Mutating a nanobody against a RimJ/RimL family N-acetyltransferase

The target is a protein N-acetyltransferase of the RimJ/RimL family, from Rhodobacterales.

Target sequence: MPDAPTLTTDRLTLRAQRVEDFEPFAAMMATDRAVHMGGPFTRKQAWLWFAADSGSWSLTNSGGWTVERRADGAILGQVGCNKPDFFPEFELGWMLYDEHEGQGYAAEAASAARDWAFGPRGLRTLVSYVSPENAPSVRLAERLGATRDEAAARPDPEDLVFRHPHPGGSA

Starting nanobody, numbered sequentially along the chain: EVQLVESGGGLVQTGDSLRLSCAASGSVYIGYNMAWFRQAPGKQRELVARVGLFDITEYADFAKVRFTISRDTAKQTVYLQMSSLRPEDTAVYYCAVKKYTKEYWGQGTQVTVSS

This is the structural model for those sequences.
């Protein structure tokens, strides 16, 4: 598949990234919100990141989604199912733009992406790599029911690994 | 915890070249910014060059033509190749790494350019 599958929730559409999604993405990447990702980032760095998220669909059958609110079409942020070469496992990641925090959108989007990852995509494992300094993301991983896995390999040894529960359980 | 050790400084003549190295101990993820700063006597510390995600580089105006930043991620080392050195390049050169919200600095290496 060359593009992200479209996913829907009660309030959201997760869709393939479009070039017009780049402006709000670049704006967020240039702020201190990107600090836990290694930012702030220049516009050139943001473009390369954005293009990699979109292009990953052709390479790994996984990648980024733009999160769109169904009621008014607002672009709320990005969510992704990521497997760059240097990651030990598939990663569920999320990045909501600041003015939309506190309304449960990140949990709703991440849950939908996780359901796709374990369901149609057929992944056996899924983790989130989270800086311990990123308290909002730690809380979100916990709300999603993911649990700490202290033994798991990780790309940054200082990150926490949150393991998402597979819906099949121990079957 | 990241520790940074600069090397390669010294006394050189106007027109000479010099290569500074900065070795990082501890884990330095490829997405982190690594930078060189300098501080001349009586002056404020100023950015010389930075390399970050996707090896995108940024240079101060005085460095754009004469200096080149590069890194070897396998060795966790960042370099500053300086050419056509001038007396006004005399300064202590510092390596810095920004890792999320934290900044780490080396102790500096002296570069002295005589007339």
């Amino acid at each position: 598949m060359p593009d992200a599958p479209t996913l829907t929730t009660d309030r959201l559409t997760l869709r393939a990234q479009r070039v017009e999604d780049f402006e709000p993405f670049a704006a967020m990447m240039a702020t201190d919100r990107a600090v836990h990702m290694g930012g702030p980032f220049t516009r050139k760095q943001a473009w390369l990141w954005f293009a990699a998220d979109s292009g990953s669909w052709s390479l790994t059958n996984s990648g980024g989604w733009t999160v769109e609110r169904r009621a008014d079409g607002a672009i709320l942020g990005q969510v992704g199912c990521n497997k760059p070469d240097f990651f030990p496992e598939f990663e569920l990641g999320w990045m909501l733009y600041d003015e939309h925090e506190g309304q449960g959108y990140a949990a709703e989007a991440a849950s939908a992406a996780r359901d796709w990852a374990f369901g149609p995509r057929g992944l056996r494992t899924l983790v989130s790599y989270v800086s311990p300094e990123n308290a909002p993301s730690v809380r979100l991983a916990e709300r999603l029911g993911a649990t700490r896995d202290e033994a798991a390999a990780r790309p940054d040894p200082e990150d926490l690994v949150f393991r998402h529960p597979h819906p099949g359980g121990s079957a | 915890e990241v520790q940074l050790v600069e090397s390669g400084g010294g006394l050189v003549q106007t027109g000479d070249s010099l290569r500074l190295s900065c070795a990082a101990s501890g884990s330095v993820y490829i997405g982190y910014n690594m930078a060189w700063f300098r501080q001349a006597p009586g002056k404020q510390r100023e950015l010389v060059a930075r390399v970050g995600l996707f090896d995108i580089t940024e240079y101060a105006d005085f460095a754009k033509v004469r200096f080149t930043i590069s890194r070897d991620t396998a060795k966790q080392t960042v370099y500053l190749q300086m050419s056509s050195l001038r007396p006004e390049d005399t300064a202590v050169y510092y390596c810095a790494v920004k890792k999320y919200t934290k900044e780490y600095w080396g102790q500096g290496t002296q570069v002295t350019v005589s007339s």

All structures and effects described here come from a prediction model rather than from measurement, and real binding may differ.

1. The starting nanobody is the first template, and the mutation is Gly31 to Arg in CDR1. The glycine only grazes the target's Gly38. The predicted effect is favorable for binding. Arg31 lies against the target's Met37 and hydrogen bonds to its backbone, so the gain probably comes from reaching a surface that glycine cannot. This variant becomes the template.

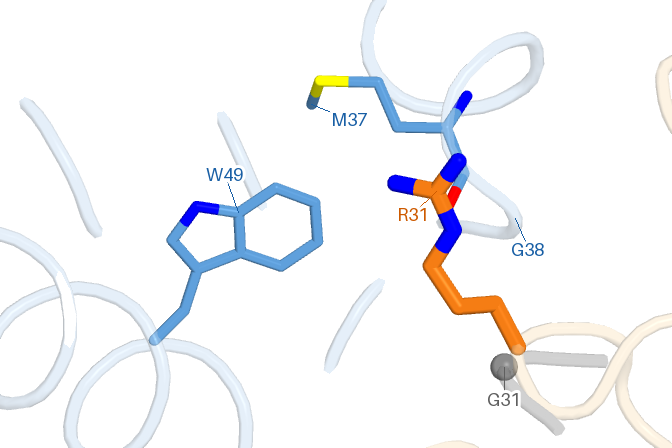
Gly31 to Arg, with the old residue gray, the new one orange and target residues Met37, Gly38 and Trp49 blue. In every panel, a dashed line is a polar contact in that particular model; a bond that most other predictions lack is treated as absent in the text.

2. Ser27 to Asn changes a CDR1 residue that rests on the target's Glu158. The computed outcome is no real change in binding. Asn27 touches the target's Pro157 and Glu158 and hydrogen bonds to Asp156, which also gains a salt bridge with binder Arg31. Binder Lys99, however, stops packing against Glu158. These changes may offset one another, and the template keeps Ser27.

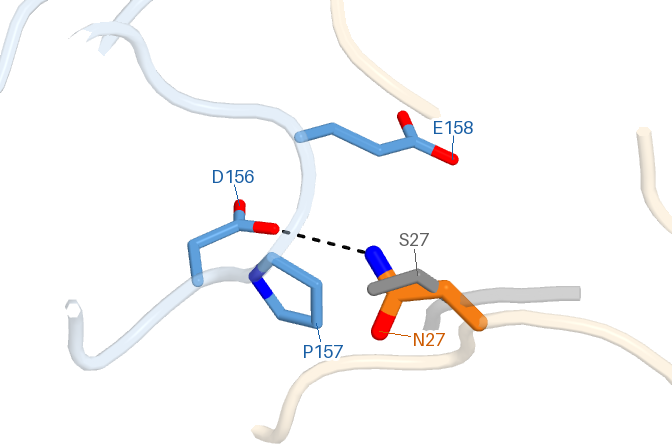
Ser27 to Asn, beside target residues Asp156, Pro157 and Glu158.

3. Asn33 to Ile replaces a CDR1 residue in faint contact with the target's Gly38 and Pro40. The mutation is likely an improvement. Ile33 itself only brushes the target's Gly38 and Gly39, but binder Ile30 now meets target Phe86. Binder Tyr100 settles onto the target's Met37 and Gly38 while leaving Ser131 and Asp159, and binder Ser27 leaves target Glu158. The benefit may therefore be indirect, through the seating of the loops. Ile33 joins the template.

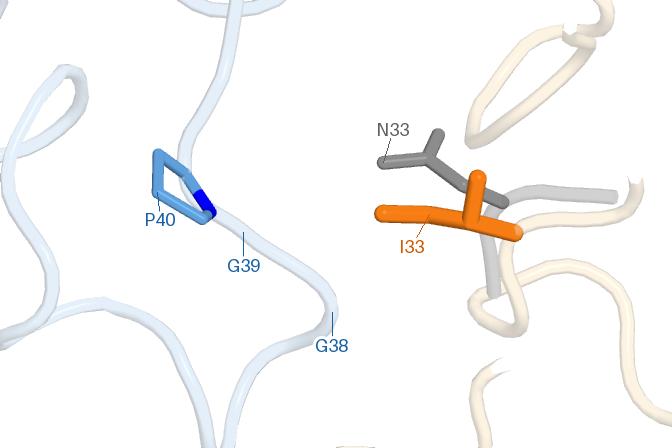
Asn33 to Ile, beside target residues Gly38, Gly39 and Pro40.

4. Tyr29 to Ala alters a CDR1 residue that lies against the target's Pro155 and Asp156. Carrying this mutation, the nanobody is predicted to bind far more weakly than the template. Ala29 makes no lasting contact, and binder Arg31 and Tyr100 turn toward target Asp159, giving up their packing on Trp49, Met37 and Gly38. The ring probably both covers the target loop and steadies its own neighbors. Tyr29 stays.

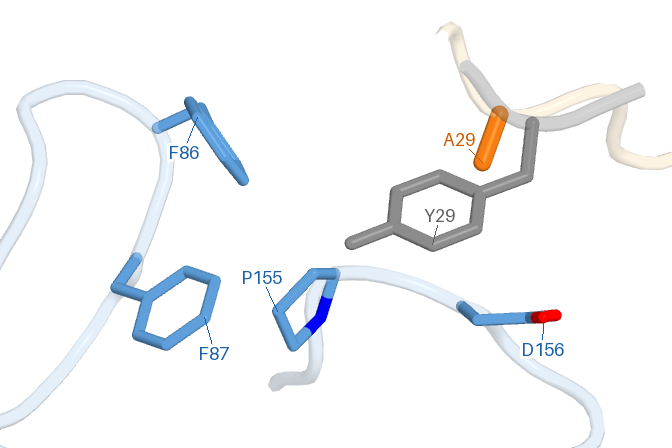
Tyr29 to Ala, with target residues Phe86, Phe87, Pro155 and Asp156.

5. Phe54 to Ile changes a CDR2 residue that sits on Leu48 and Trp49 of a target helix. With isoleucine in place, the binder is expected to underperform the template by a wide margin. The model gives no reliable placement for this variant, so its contacts cannot be read. Isoleucine is also hydrophobic, which suggests that the size or flat shape of the ring matters. The mutation is dropped.

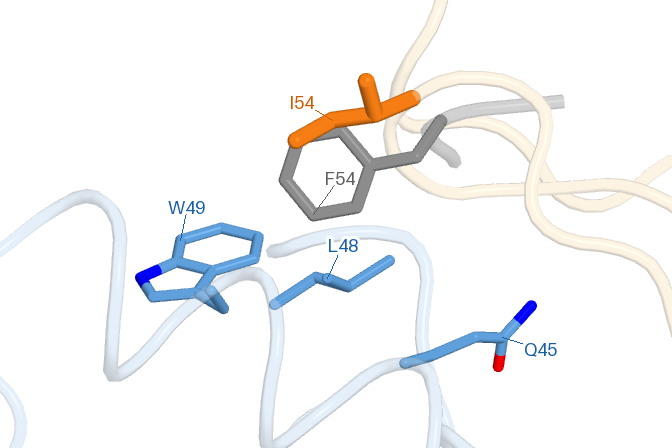
Phe54 to Ile, with target residues Gln45, Leu48 and Trp49.

6. Lys99 to Ser replaces a CDR3 residue that leans on the target's Glu158 and forms a salt bridge with it. The predicted effect is strongly unfavorable for binding. The binder can no longer be positioned with confidence. Serine has neither the reach nor the charge of lysine, both of which plausibly suit this acidic target loop. The template retains Lys99.

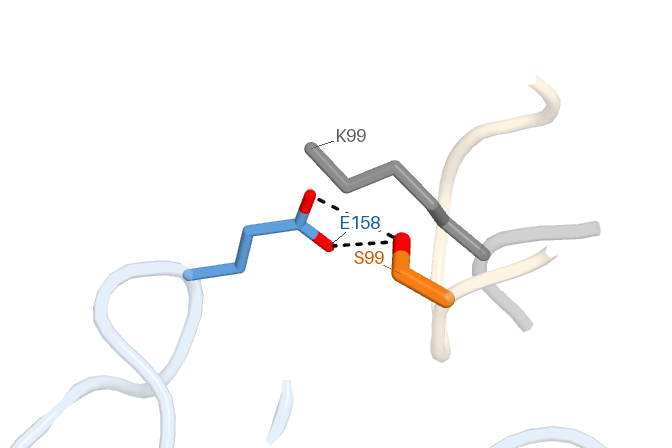
Lys99 to Ser, with target residue Glu158.

7. Tyr29 to Asp puts an acid where the CDR1 ring meets the target's Pro155 and Asp156. The modelled outcome is a large loss of binding. Asp29 hardly reaches either residue. Binder Tyr100 gains a hydrogen bond to target Asp159, but it loses some packing, as do binder Arg31 and Tyr32. A short, negative side chain is probably a poor substitute for a ring beside an acidic loop. The template is unchanged.

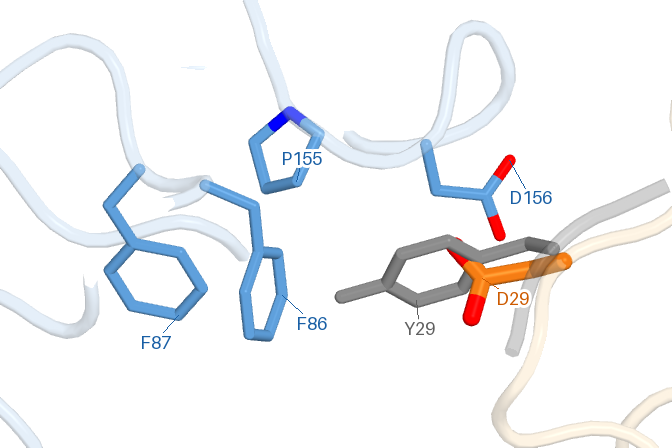
Tyr29 to Asp, with target residues Phe86, Phe87, Pro155 and Asp156.

8. Ile33 to Val shortens the CDR1 side chain that skims the target's Gly38 and Gly39. The mutation is likely a wash. Val33 still grazes Gly38, and the one change elsewhere is that binder Ser27 leaves target Pro157. Either branched hydrophobic residue seems to serve here, consistent with an indirect role. Ile33 remains in the template.

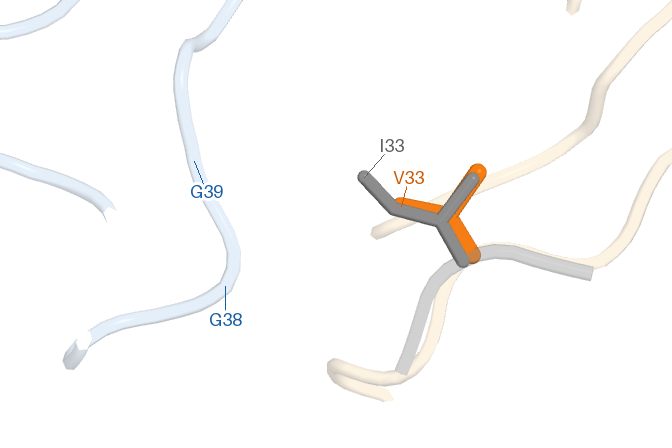
Ile33 to Val, beside target residues Gly38 and Gly39.

9. Tyr100 to Thr changes a CDR3 residue that touches the target's His36, Met37, Gly38 and Asp156, and hydrogen bonds to the last. Carrying threonine, the nanobody is expected to be a weaker binder than the template. Thr100 keeps only the His36 contact, and binder Thr101 loses its hydrogen bond to target Glu133. Threonine appears too short to span the two stretches of target that tyrosine links. Tyr100 is kept.

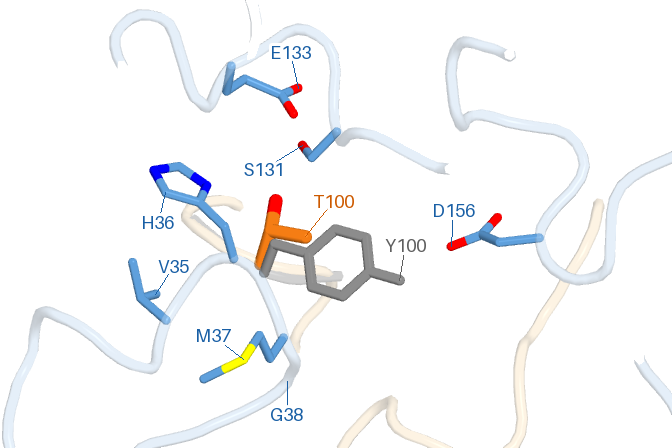
Tyr100 to Thr, with target residues including His36, Met37, Gly38, Glu133 and Asp156.

10. Tyr29 to Pro replaces the CDR1 ring resting on the target's Pro155 and Asp156. With proline in place, the binder is predicted to fall far below the template. Pro29 touches only Asp156. Binder Ser27 and Arg31 gain polar contacts with that aspartate, and Arg31 shifts its packing from target Trp49 to Met37, but binder Ile30 and Tyr32 lose packing. The new contacts apparently cannot make up for the ring, and proline may also distort the loop. The variant is set aside.

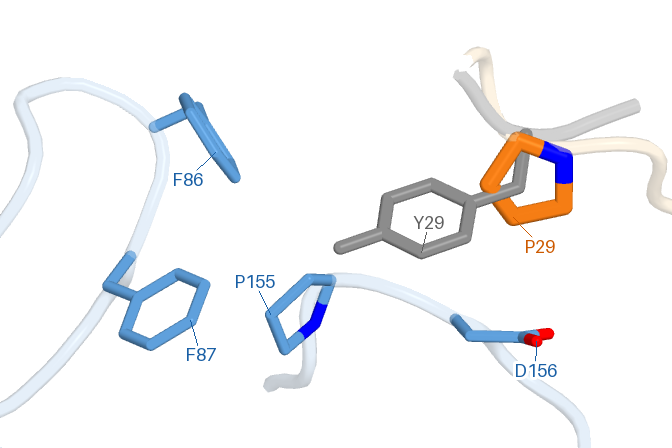
Tyr29 to Pro, with target residues Phe86, Phe87, Pro155 and Asp156.

11. Tyr100 to Trp enlarges the CDR3 ring that links the target's His36, Met37 and Gly38 with Asp156. The computed effect is strongly unfavorable for binding. Of these residues, Trp100 contacts only His36. Tryptophan lacks the tyrosine hydroxyl and may be too bulky to sit in the same way, so an aromatic ring alone seems insufficient. The template keeps its tyrosine.

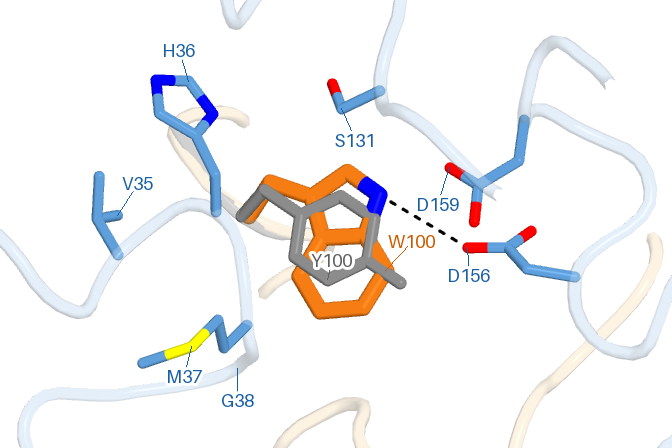
Tyr100 to Trp, with target residues including His36, Met37, Gly38 and Asp156.

12. Tyr32 to Asp changes a CDR1 residue that lies against the target's Asp156 and hydrogen bonds to it. The predicted outcome is a loss of binding. Asp32 puts a negative charge next to that aspartate, and repulsion probably unsettles the surrounding network. Binder Lys99 moves its salt bridge from target Glu158 to Asp156, while binder Tyr100 moves its hydrogen bond from target Asp156 to Asp159. Tyr32 stays.

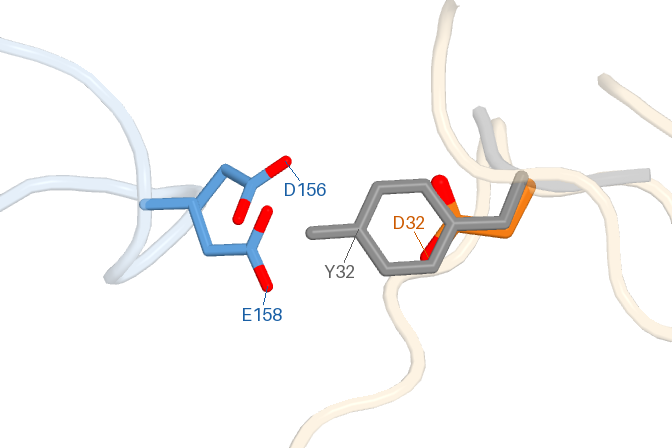
Tyr32 to Asp, beside target residues Asp156 and Glu158.

13. Thr57 to Ala trims a CDR2 residue that has no consistent contact with the target. The mutation is likely an improvement. Ala57 makes no such contact either, and the rest of the interface is unchanged, so the contacts do not explain the result. The template now carries Ala57 along with Arg31 and Ile33.

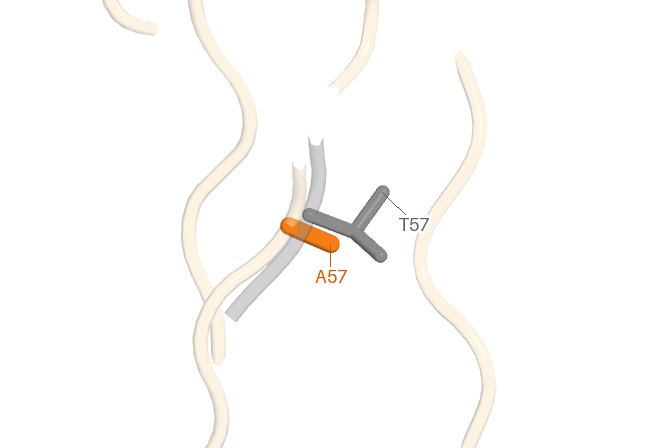
Thr57 to Ala, with no target residue near enough to be drawn.

14. Gly52 to Pro alters a CDR2 residue that lightly touches the target's Gln45. Carrying proline, the nanobody is predicted to be a far weaker binder than the template. No trustworthy arrangement of the complex emerges. Glycine allows backbone shapes that proline forbids, so the mutation may displace the binder's adjacent Leu53 and Phe54 from the target helix. Gly52 is retained.

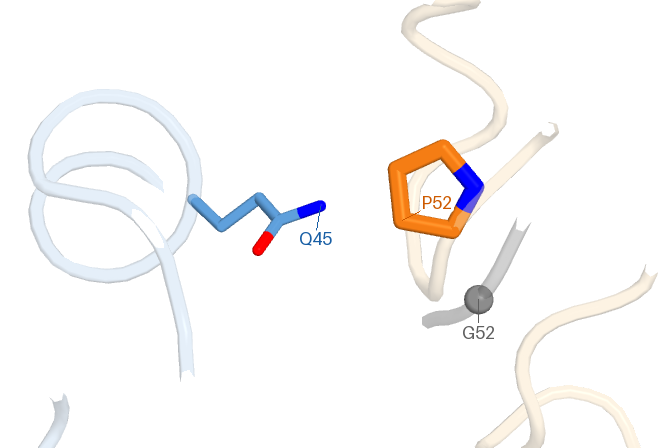
Gly52 to Pro, with target residue Gln45.

15. Phe54 to Tyr adds a hydroxyl to the CDR2 ring, which in this template touches the target's Gln45, Leu48 and Trp49. With tyrosine in place, the binder is expected to roughly match the template. Tyr54 meets the same residues, suggesting that the shared ring does the work and the hydroxyl adds little. The template keeps Phe54.

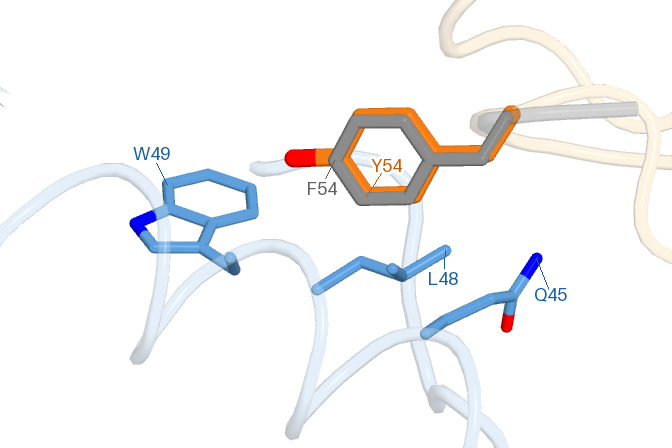
Phe54 to Tyr, with target residues Gln45, Leu48 and Trp49.

16. Tyr29 to Pro is now made in the template containing Ala57, where the CDR1 tyrosine touches the target's Phe86, Pro155 and Asp156. The predicted effect is strongly unfavorable for binding. Pro29 again reaches only Asp156, and binder Ile30, Arg31 and Tyr32 lose their packing on target Phe86, Trp49 and Asp156, respectively. New contacts from binder Tyr32 and Tyr100 do not appear to compensate, which supports a role for Tyr29 in seating CDR1. The mutation is dropped.

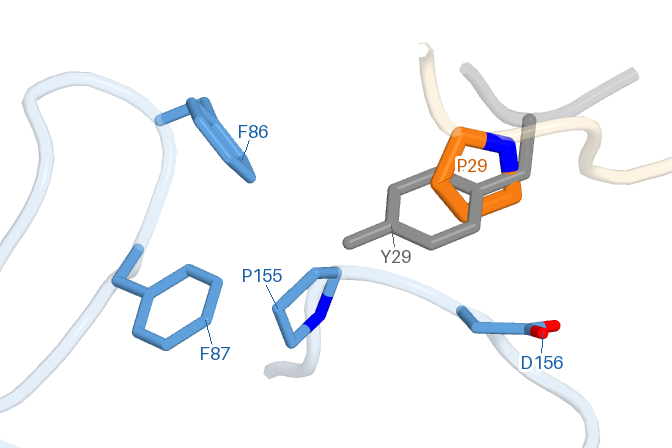
Tyr29 to Pro, shown alongside target residues Phe86, Phe87, Pro155 and Asp156.

17. Phe54 to Ser puts a small polar residue where the CDR2 ring meets the target's Gln45, Leu48 and Trp49. The computed outcome is a large loss of binding. The placement of the binder becomes too uncertain to assign contacts. Serine presumably cannot cover the hydrophobic face of the helix. Phe54 stays.

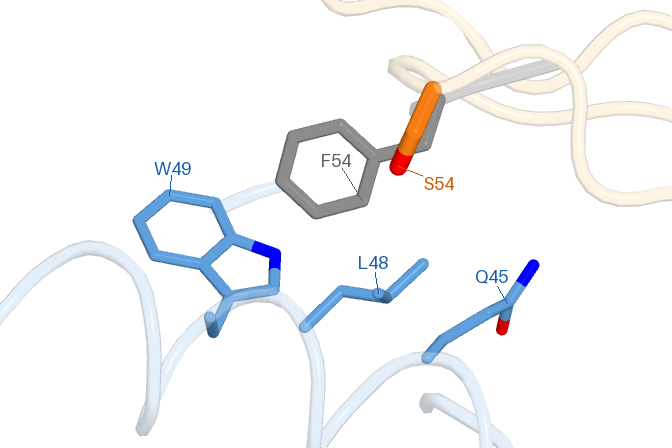
Phe54 to Ser, with target residues Gln45, Leu48 and Trp49.

18. Phe54 to Pro replaces the same ring on the target's Gln45, Leu48 and Trp49. The mutation is likely a major setback. The model again finds no dependable binding arrangement. Proline has no aromatic face and also constrains the backbone. Since only tyrosine stands in for phenylalanine among the residues tried, the missing ring is the simplest explanation. The template is unchanged.

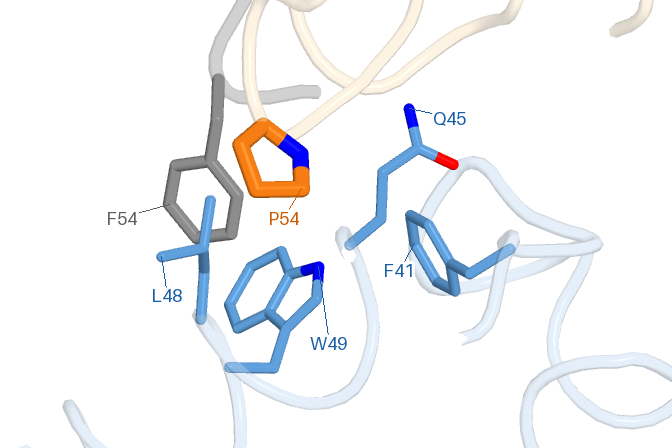
Phe54 to Pro, with target residues Phe41, Gln45, Leu48 and Trp49.

The best design overall combines Gly31 to Arg, Asn33 to Ile and Thr57 to Ala. It is predicted to bind far better than the starting nanobody, and its interface is modelled with confidence.

Final sequence: EVQLVESGGGLVQTGDSLRLSCAASGSVYIRYIMAWFRQAPGKQRELVARVGLFDIAEYADFAKVRFTISRDTAKQTVYLQMSSLRPEDTAVYYCAVKKYTKEYWGQGTQVTVSS

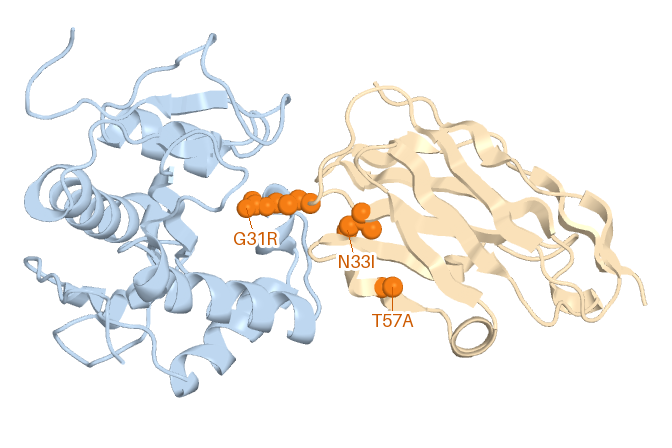
The final complex, with the target pale blue, the binder pale orange and the side chains that differ from the start shown as orange spheres.

For this target, the predictions favor aromatic residues at four binder positions. Position 54 calls for Phe or Tyr against the target helix bearing Leu48 and Trp49. Tyr29 covers the target's Phe86, Pro155 and Asp156, and Tyr32 hydrogen bonds to that aspartate. Tyr100 links the same aspartate to the target's His36, Met37 and Gly38, a role that neither Thr nor Trp fills.

Around these rings, the predictions favor a binder with Lys99 opposite target Glu158, Arg31 reaching target Met37 and Trp49, and Ile or Val at position 33. They also favor Ala57, for no evident reason. The binder's Leu53, Thr101 and Lys102 contribute further modelled contacts, but no variant tests them.

The predictions argue against nonaromatic residues at binder positions 29 and 54, against aspartate facing the target's Asp156, against swapping Lys99 for a short neutral residue, and against proline in place of Gly52. An added hydrogen bond or salt bridge does not by itself mean better predicted binding, especially when existing packing is lost along with it.